What an ABM domain-containing protein asks of a minibinder

The target is an ABM domain-containing protein from a marine metagenome, and the binder is a 92-residue minibinder.

Target sequence: MSVMVTVEFPLQPGKRDEFIGLLREALKDTRAYDGNESVDTLVEHGDTSVLLIEKWQTAEHHKAYHQWRIDTGLGELIGPFVSGAPIVRYFDSNIA
Starting binder sequence: DEKKKEKKEMRKILIILIFRLQRLFRIIRRVLKRRKRRSMRRVMKSSGGNSSHKRAIIRIIRRIFRRLRKRLLKRYRRIHRILIKKYKKLSD

Structure prediction before any mutation:
């Protein structure tokens, strides 16, 4: 069964629009990556964070994708936009 | 106002270039992996040589492609850092 993954980016003030533009480009490759099923982008009221809600075939697929992003320098690119480390969580996709 | 707008547009262009470079690197790495697999398959299917000889050739092929992949990653990281540096200058 698919796994749900959330990635939260705590934002620096005033960085929302440019960060969303960056994500729009980055997520083209995310959606094409092996095992990705969907990505939705949510902005917290007050522009304090951005939340990605992702569906992946397995947690291993996302961990491989995440390692690819680390190896290719995502941290260097997003550093000016975030106020803290991104938070990654994995959830079983069960219906309550 | 005009200079601020030009900087904003240039930052957008740099973001696109950074991700286009990343996509190109991924494509090239995929091509190298495919060529490595084809070379190893050709050695295994050949009628010449014993299994010890074939394993030695396979080890050489793996070493060559490992070196190529490391060179590719090194060049990617260099260009990526140049683009990131230019992007950060425009953000100041």

Both the structures and the binding outcomes below are computed, the outcomes by a model that scores generated interfaces; nothing here was measured.

1. What happens with tyrosine in place of Arg11, asparagine in place of Arg26, glutamine in place of Tyr76 and aspartate in place of Ile84? The first two positions are on the binder's first helix, the others on its second.
Result: this variant is predicted to bind far more weakly than the starting design, which stays the working design. Before, Arg11 pairs with the target's Glu18 and Arg26 with its Asp29, Tyr76 hydrogen-bonds to the backbone of Thr72, and Ile84 rests against Leu77. The variant yields no trustworthy bound model. Putting a charged aspartate where an apolar side chain met leucine probably hurts, but the four substitutions can't be separated.

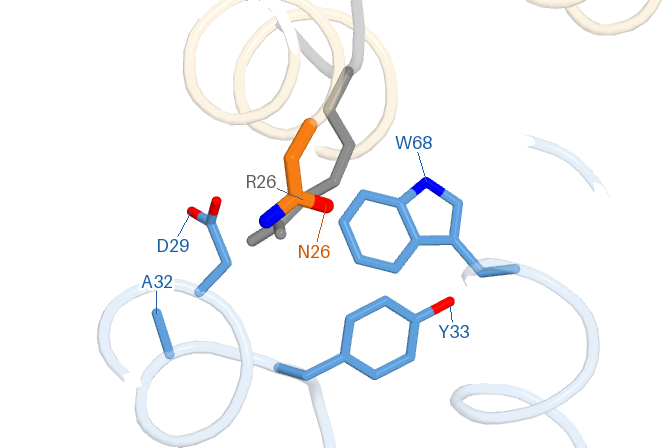
Asparagine in place of Arg26, with the target's Asp29, Ala32, Tyr33 and Trp68; the old side chain is gray, the new one orange and the target's residues blue. The close-ups each come from a single predicted structure, whose polar contacts are dashed; only those that persist from model to model count as bonds in the text.

2. What does serine in place of Arg23, on the first helix, do?
Result: the variant scores above the starting design and becomes the working design. Arg23 forms a salt bridge with the target's Asp29; Ser23 is much smaller and uncharged, yet keeps a hydrogen bond to the same residue. Arg26 also pairs with Asp29 in the starting design, so the acid may not need a second arginine. That is an inference, since other contacts shift too: Ile15 gains Leu77, while His80 loses Gly73 and Tyr87 loses Phe81.

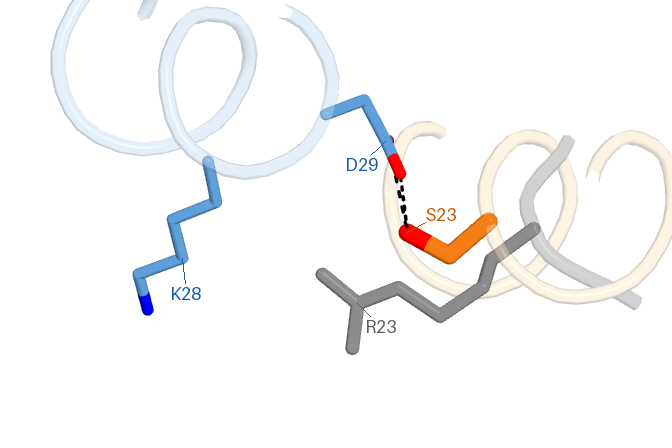
Serine in place of Arg23, with the target's Lys28 and Asp29.

3. Can asparagine stand in place of Ile16 on the first helix?
Result: predicted binding is far weaker, and the working design is unchanged. Ile16 lies against the target's Glu25, and Asn16 makes only slight contact there. Nearby, Ile15 also loses Glu25, and Tyr87 on the other helix loses Leu77. Replacing an apolar side chain with a polar one plausibly weakens this packing, although the lost contacts look modest beside so large a drop.

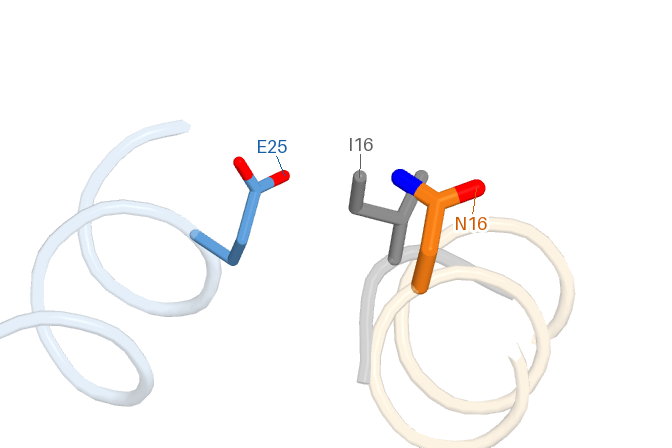
Asparagine in place of Ile16, with the target's Glu25.

4. How does the first helix take three substitutions at once: tryptophan in place of Arg11, alanine in place of Ile18 and glutamate in place of Gln22?
Result: the variant scores far below the working design, which is kept. Arg11 had its salt bridge with the target's Glu18, Ile18 packed against Leu77, and Gln22 touched Trp68 and hydrogen-bonded to Arg69. None of these contacts can be read in the variant, because its bound model isn't reliable. Alanine offers Leu77 less apolar surface, which may contribute, but nothing here isolates it.

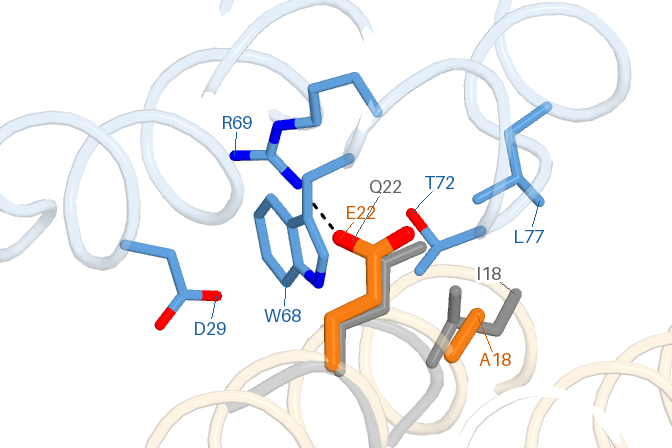
Glutamate in place of Gln22 and alanine in place of Ile18, with the target's Asp29, Trp68, Arg69, Thr72 and Leu77.

5. What does tyrosine in place of Arg11 do by itself?
Result: it is predicted to leave binding about where it was, and it is not carried forward. The salt bridge with the target's Glu18 disappears, and Tyr11 only grazes Glu18 and Phe81. Ile15 loses its contacts with Leu22, Glu25 and Leu77, while on the second helix Arg77 gains a salt bridge with Asp71 and His80 a hydrogen bond to Glu76. These gains may offset the losses. This substitution alone therefore doesn't account for the large drop in the first variant.

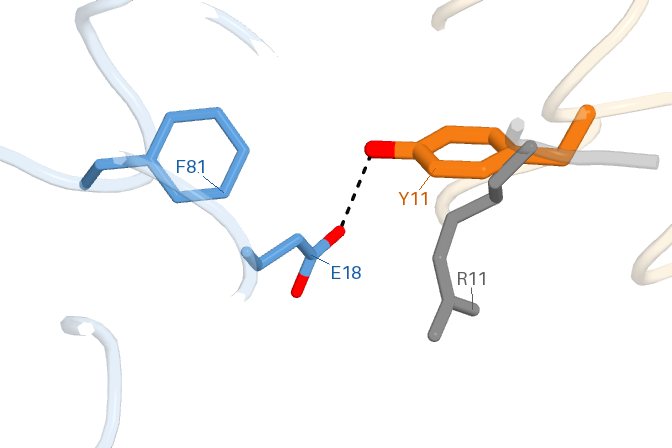
Tyrosine in place of Arg11, with the target's Glu18 and Phe81.

6. What follows from phenylalanine in place of Arg29 and asparagine in place of Arg30, on the first helix, together with isoleucine in place of Leu68 and asparagine in place of Leu90, on the second?
Result: the variant is predicted to bind more tightly and becomes the working design. The contacts don't explain why. Arg29 made only slight contact with the target's Trp68, and Arg30 hydrogen-bonded to the backbone of Ala32; their replacements hold no lasting contact. Positions 68 and 90 touch nothing on the target before or after. Elsewhere, Tyr87 trades a hydrogen bond to Glu18 for one to the backbone of Leu77. No single substitution can be credited.

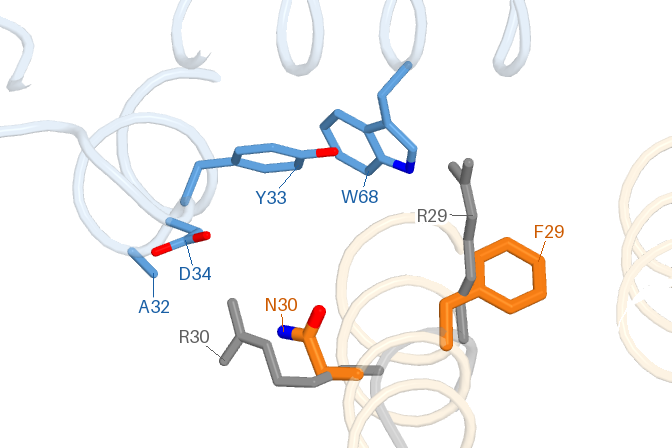
Phenylalanine in place of Arg29 and asparagine in place of Arg30, with the target's Ala32, Tyr33, Asp34 and Trp68.

7. Does the charge at position 88, on the second helix, matter? Here glutamate takes the place of Lys88.
Result: predicted binding is much the same, and the working design stays as it was. Lys88 forms a salt bridge with the target's Glu76. Glu88 carries the same charge as Glu76 and makes no lasting contact. Ile15 regains Glu25 and Leu77, while Tyr87 loses its hydrogen bond to the backbone of Leu77, so the lost salt bridge may be partly balanced elsewhere.

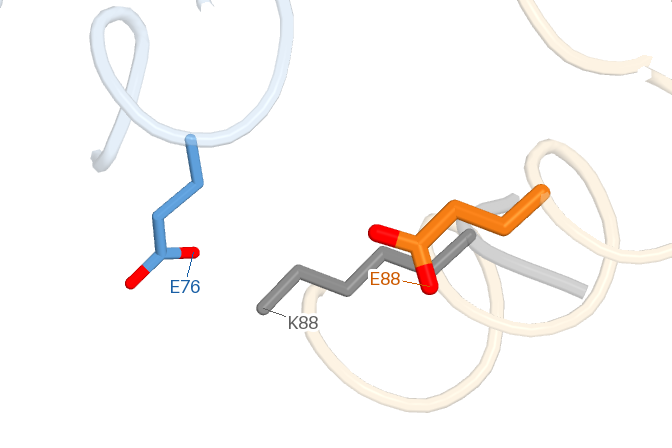
Glutamate in place of Lys88, with the target's Glu76.

8. What if leucine replaces Tyr87 on the second helix?
Result: the variant scores level with the working design and is not adopted. Tyr87 packs against the target's Leu77 and Pro80 and hydrogen-bonds to the backbone of Leu77. Leu87 is apolar but has no hydroxyl; it loses the hydrogen bond and keeps only a light touch on Leu77. On this prediction, the tyrosine's visible contacts are worth less than they appear.

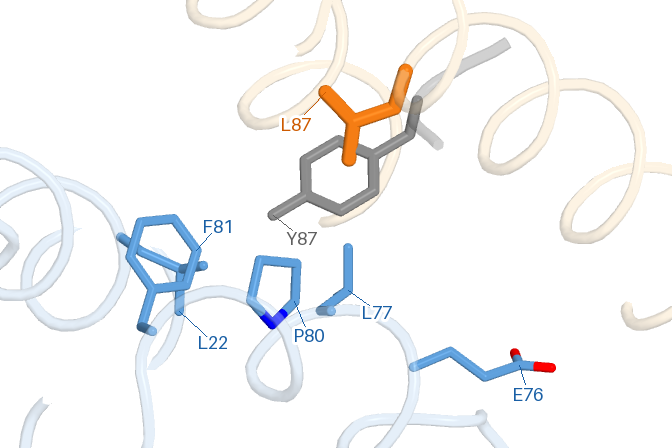
Leucine in place of Tyr87, with the target's Leu22, Glu76, Leu77, Pro80 and Phe81.

9. How does phenylalanine do in place of His80, on the second helix?
Result: the substitution is predicted to strengthen binding, and it is carried forward. His80 hydrogen-bonds to the backbone of the target's Thr72. Phe80 gives that up and packs against Gly73 instead, while Ile15 gains contact with Glu25. A likely reason is that the larger apolar ring gains more from being covered than the hydrogen bond was worth.

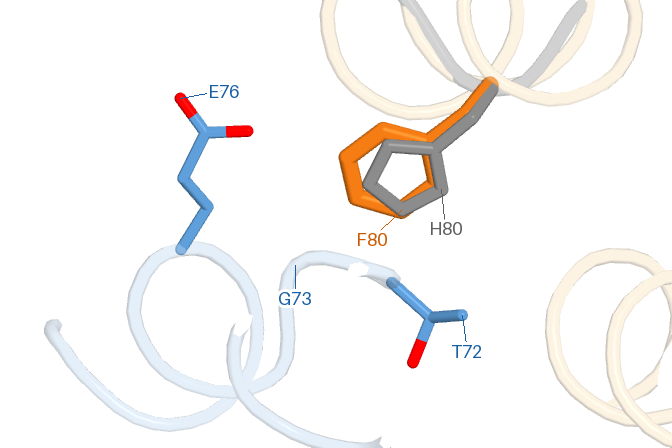
Phenylalanine in place of His80, with the target's Thr72, Gly73 and Glu76.

10. What comes of asparagine in place of Arg20 and glutamate in place of Lys33, on the first helix, with methionine in place of Phe80 on the second?
Result: this variant is predicted to bind far more weakly, so the working design stands. Arg20 sat near the target's Lys28, a like charge that asparagine removes. Lys33 had a salt bridge with Asp34, and glutamate brings a like charge there instead. Met80 doesn't keep the contact with Gly73. The reversed charge at position 33 and the missing ring at position 80 are both plausible causes, and the variant can't tell them apart.

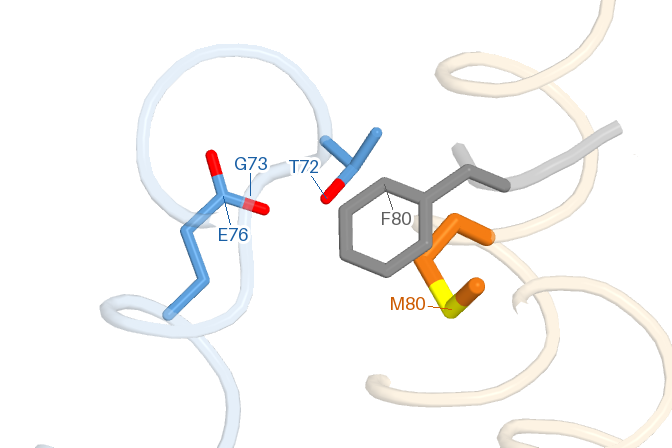
Methionine in place of Phe80, with the target's Thr72, Gly73 and Glu76.

11. Four positions change next: histidine in place of Ile18 and leucine in place of Ser23 on the first helix, glutamate in place of Arg77 and valine in place of Ile84 on the second. What do they do together?
Result: the variant scores far below the working design and is dropped. Ile18 and Ile84 both pack against the target's Leu77, Ser23 hydrogen-bonds to Asp29, and Arg77 lightly touches Asp71. The variant has no dependable bound model. Glu77 would put a negative charge near the negative Asp71, a possible contributor among four.

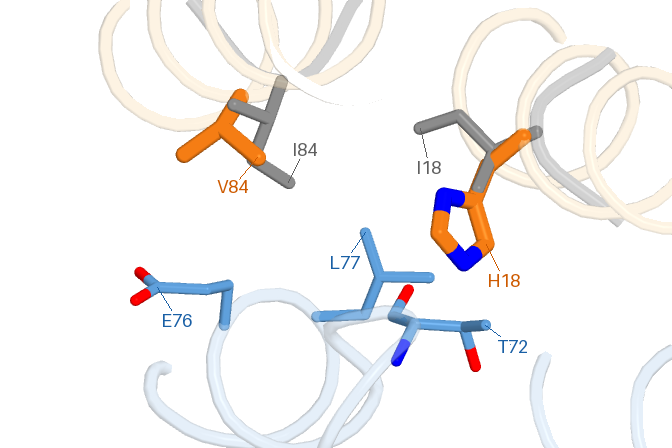
Valine in place of Ile84 and histidine in place of Ile18, with the target's Thr72, Glu76 and Leu77.

12. Does the shape of the side chain matter at position 15 on the first helix, where leucine replaces Ile15?
Result: hardly, as predicted binding is about equal, and the working design is kept. Ile15 packs against the target's Leu22 and Glu25; Leu15 keeps Leu22 and loses Glu25. Phe80 gains Glu76, while Tyr87 loses its contacts with Leu77. Isoleucine and leucine are similar in size and both apolar, which fits the small effect.

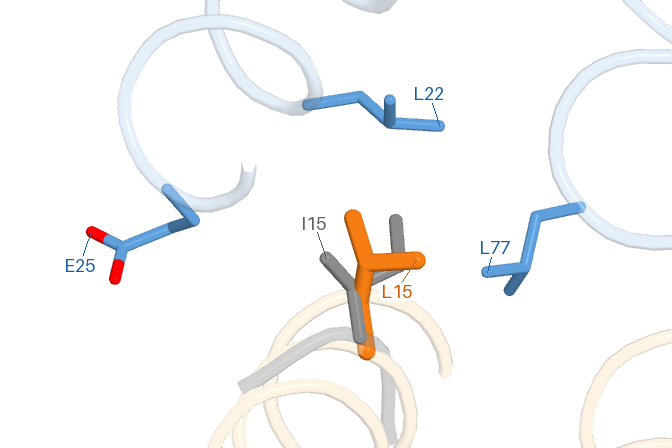
Leucine in place of Ile15, with the target's Leu22, Glu25 and Leu77.

13. What do valine in place of Ile18 and tyrosine in place of Phe19, on the first helix, do alongside serine in place of Phe80 and valine in place of Tyr87 on the second?
Result: the variant is predicted to bind more weakly, and the working design remains. Val18 still packs against the target's Leu77, and Tyr19 still reaches Leu22, Glu25, Ala26 and Leu77. The second helix fares differently: Ser80 loses Gly73, and Val87 loses Leu77. Small, polar serine can't replace the apolar surface of phenylalanine, which may be part of the cause, though the four changes came together.

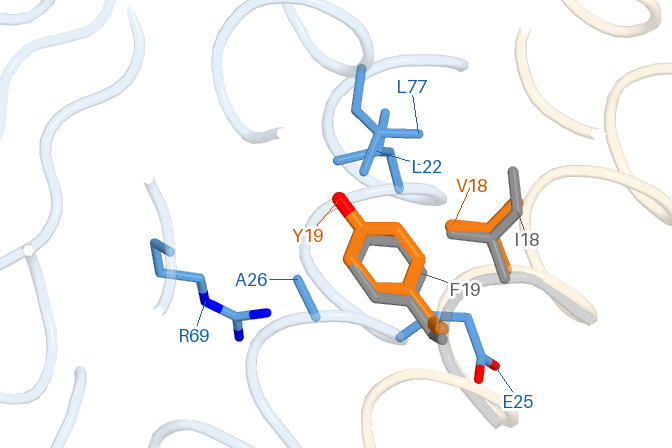
Tyrosine in place of Phe19 and valine in place of Ile18, with the target's Leu22, Glu25, Ala26, Arg69 and Leu77.

14. Can the second helix accept proline in place of Arg77?
Result: this single substitution is predicted to weaken binding greatly, and it is not kept. Arg77 makes only slight contact with the target's Asp71, so the lost contact hardly explains the drop. Proline is well known to disrupt helices, and that is the likelier reason; no reliable bound model emerges for the variant.

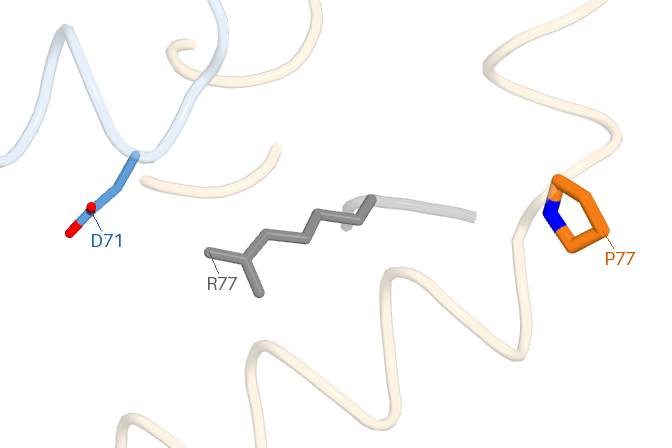
Proline in place of Arg77, laid onto the earlier design's pose, with the target's Asp71.

15. What happens with tyrosine in place of Ser23 on the first helix, and glycine in place of Tyr87 and alanine in place of Lys88 on the second?
Result: the variant scores below the working design, which carries on unchanged. Tyr23 packs against the target's Asp29 where Ser23 hydrogen-bonded to it. Gly87 gives up the contacts with Leu77, and Ala88 the salt bridge with Glu76. Ile15 also loses Leu22. Two shortened side chains leave less for the target to hold, a reasonable but unisolated explanation.

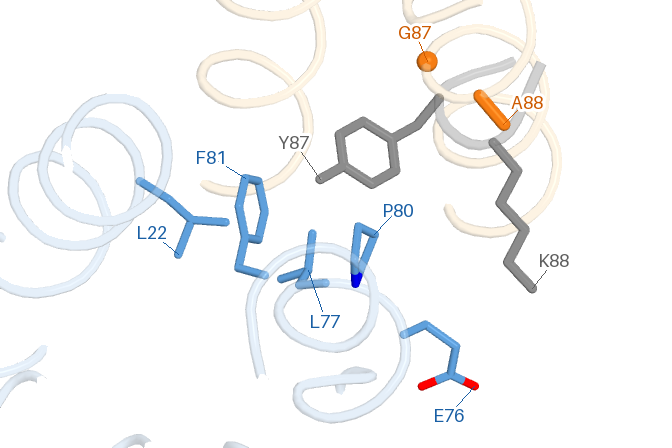
Glycine in place of Tyr87 and alanine in place of Lys88, with the target's Leu22, Glu76, Leu77, Pro80 and Phe81.

16. What if position 11, on the first helix, is cut back to alanine in place of Arg11?
Result: predicted binding barely moves, and the working design is retained. Arg11 forms a salt bridge with the target's Glu18, while Ala11 reaches nothing. Phe80 gains Glu76, but Ile15 loses Glu25 and Ile84 loses Leu77. As with tyrosine here, losing the charge pair costs little in the prediction, perhaps because the salt bridge adds little to begin with.

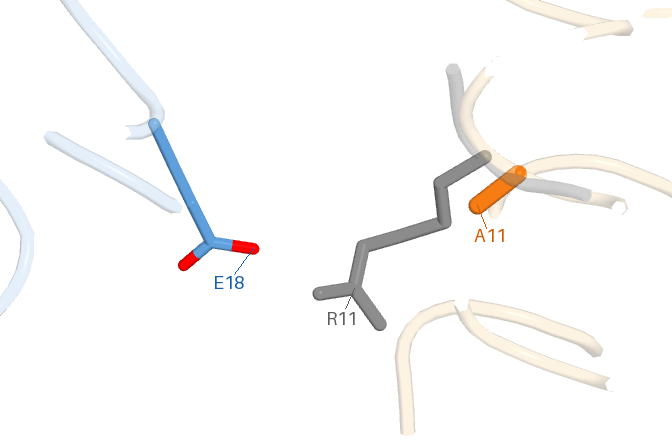
Alanine in place of Arg11, with the target's Glu18.

17. How do glutamate in place of Arg20 and arginine in place of Lys33, on the first helix, combine with glutamate in place of Tyr87 on the second?
Result: predicted binding falls a long way, and the working design holds. Glu20 would answer the target's Lys28 with an opposite charge, and Arg33 keeps the positive charge that paired with Asp34. Neither prevents the loss of a credible bound model. Glu87 places a charge where tyrosine packed against Leu77, which is a plausible weak point, though not a proven one.

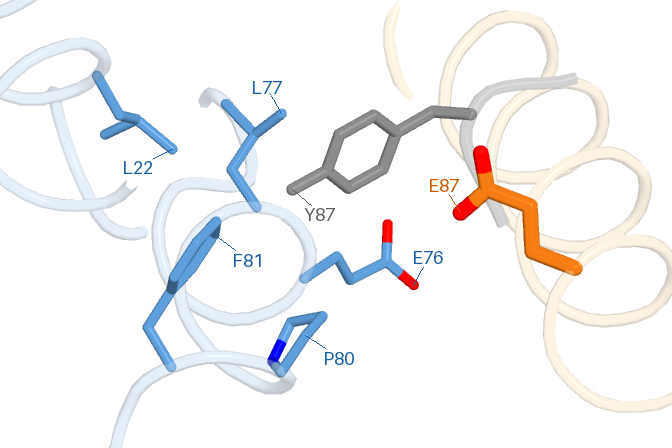
Glutamate in place of Tyr87, laid onto the earlier design's pose, with the target's Leu22, Glu76, Leu77, Pro80 and Phe81.

18. What do leucine in place of Phe19 and methionine in place of Arg37, on the first helix, do with methionine in place of Ile84 on the second?
Result: the variant is predicted to bind more tightly than the working design and replaces it. Leu19 keeps the target's Glu25, Ala26 and Leu77, losing only Leu22. Met84 keeps both Glu76 and Leu77, and position 37 touches nothing before or after. Ile15 gains Phe81, though it and Ile16 lose Glu25. Both contacting positions stay apolar, which fits the contacts they keep, but the source of the gain remains unclear.

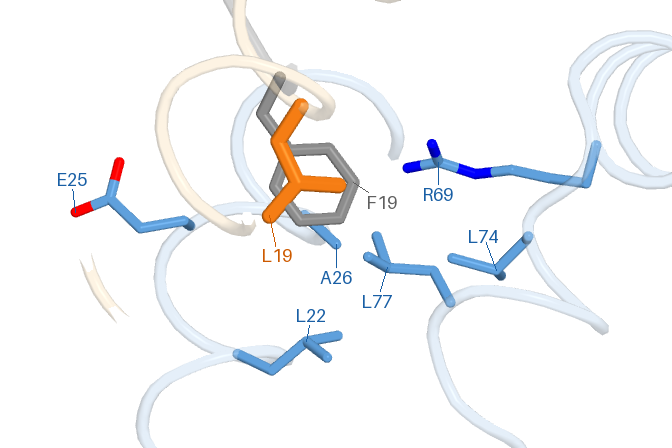
Leucine in place of Phe19, with the target's Leu22, Glu25, Ala26, Arg69, Leu74 and Leu77.

This last variant is the overall best, and it is predicted to bind far more tightly than the starting design. It carries serine at 23, phenylalanine at 29, asparagine at 30, isoleucine at 68, phenylalanine at 80 and asparagine at 90, plus leucine at 19, methionine at 37 and methionine at 84.

Final binder sequence: DEKKKEKKEMRKILIILILRLQSLFRIIFNVLKRRKMRSMRRVMKSSGGNSSHKRAIIRIIRRIFRRIRKRLLKRYRRIFRILMKKYKKNSD

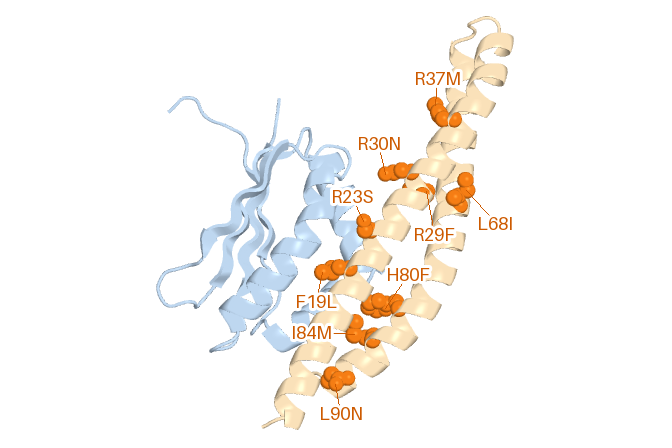
The whole final complex, with the target pale blue, the binder pale orange and the side chains that differ from the start shown as orange spheres.

What this target wants from a binder

The predictions favor an apolar core around the target's Leu77, built from binder positions 18, 19 and 84. Isoleucine serves at 18, leucine at 19 and methionine at 84. Alanine or histidine at 18, and aspartate at 84, appear only in variants that fail badly, always with other changes. Position 15 accepts isoleucine or leucine. Position 16 should stay apolar, since asparagine alone is very costly there.

At position 80, by the target's Gly73, the predictions favor phenylalanine. It scores above histidine directly, while methionine and serine appear only in weaker variants with other substitutions.

Near the target's Asp29, serine at 23 is favored over arginine, while Arg26 keeps its salt bridge in the final design. Around that core, Gln22 and Tyr76 bond to the target's 69 to 72 stretch, but neither was tested alone.

Some contacts matter less than they look. Arg11 can become tyrosine or alanine, Lys88 glutamate, and Tyr87 leucine, each with little predicted change. That tolerance may not extend to glycine or glutamate at 87, which appear only in weaker mixed variants.

Above all, avoid proline at 77 in the second helix, and be wary of placing charge against the apolar core or reversing several charges at once.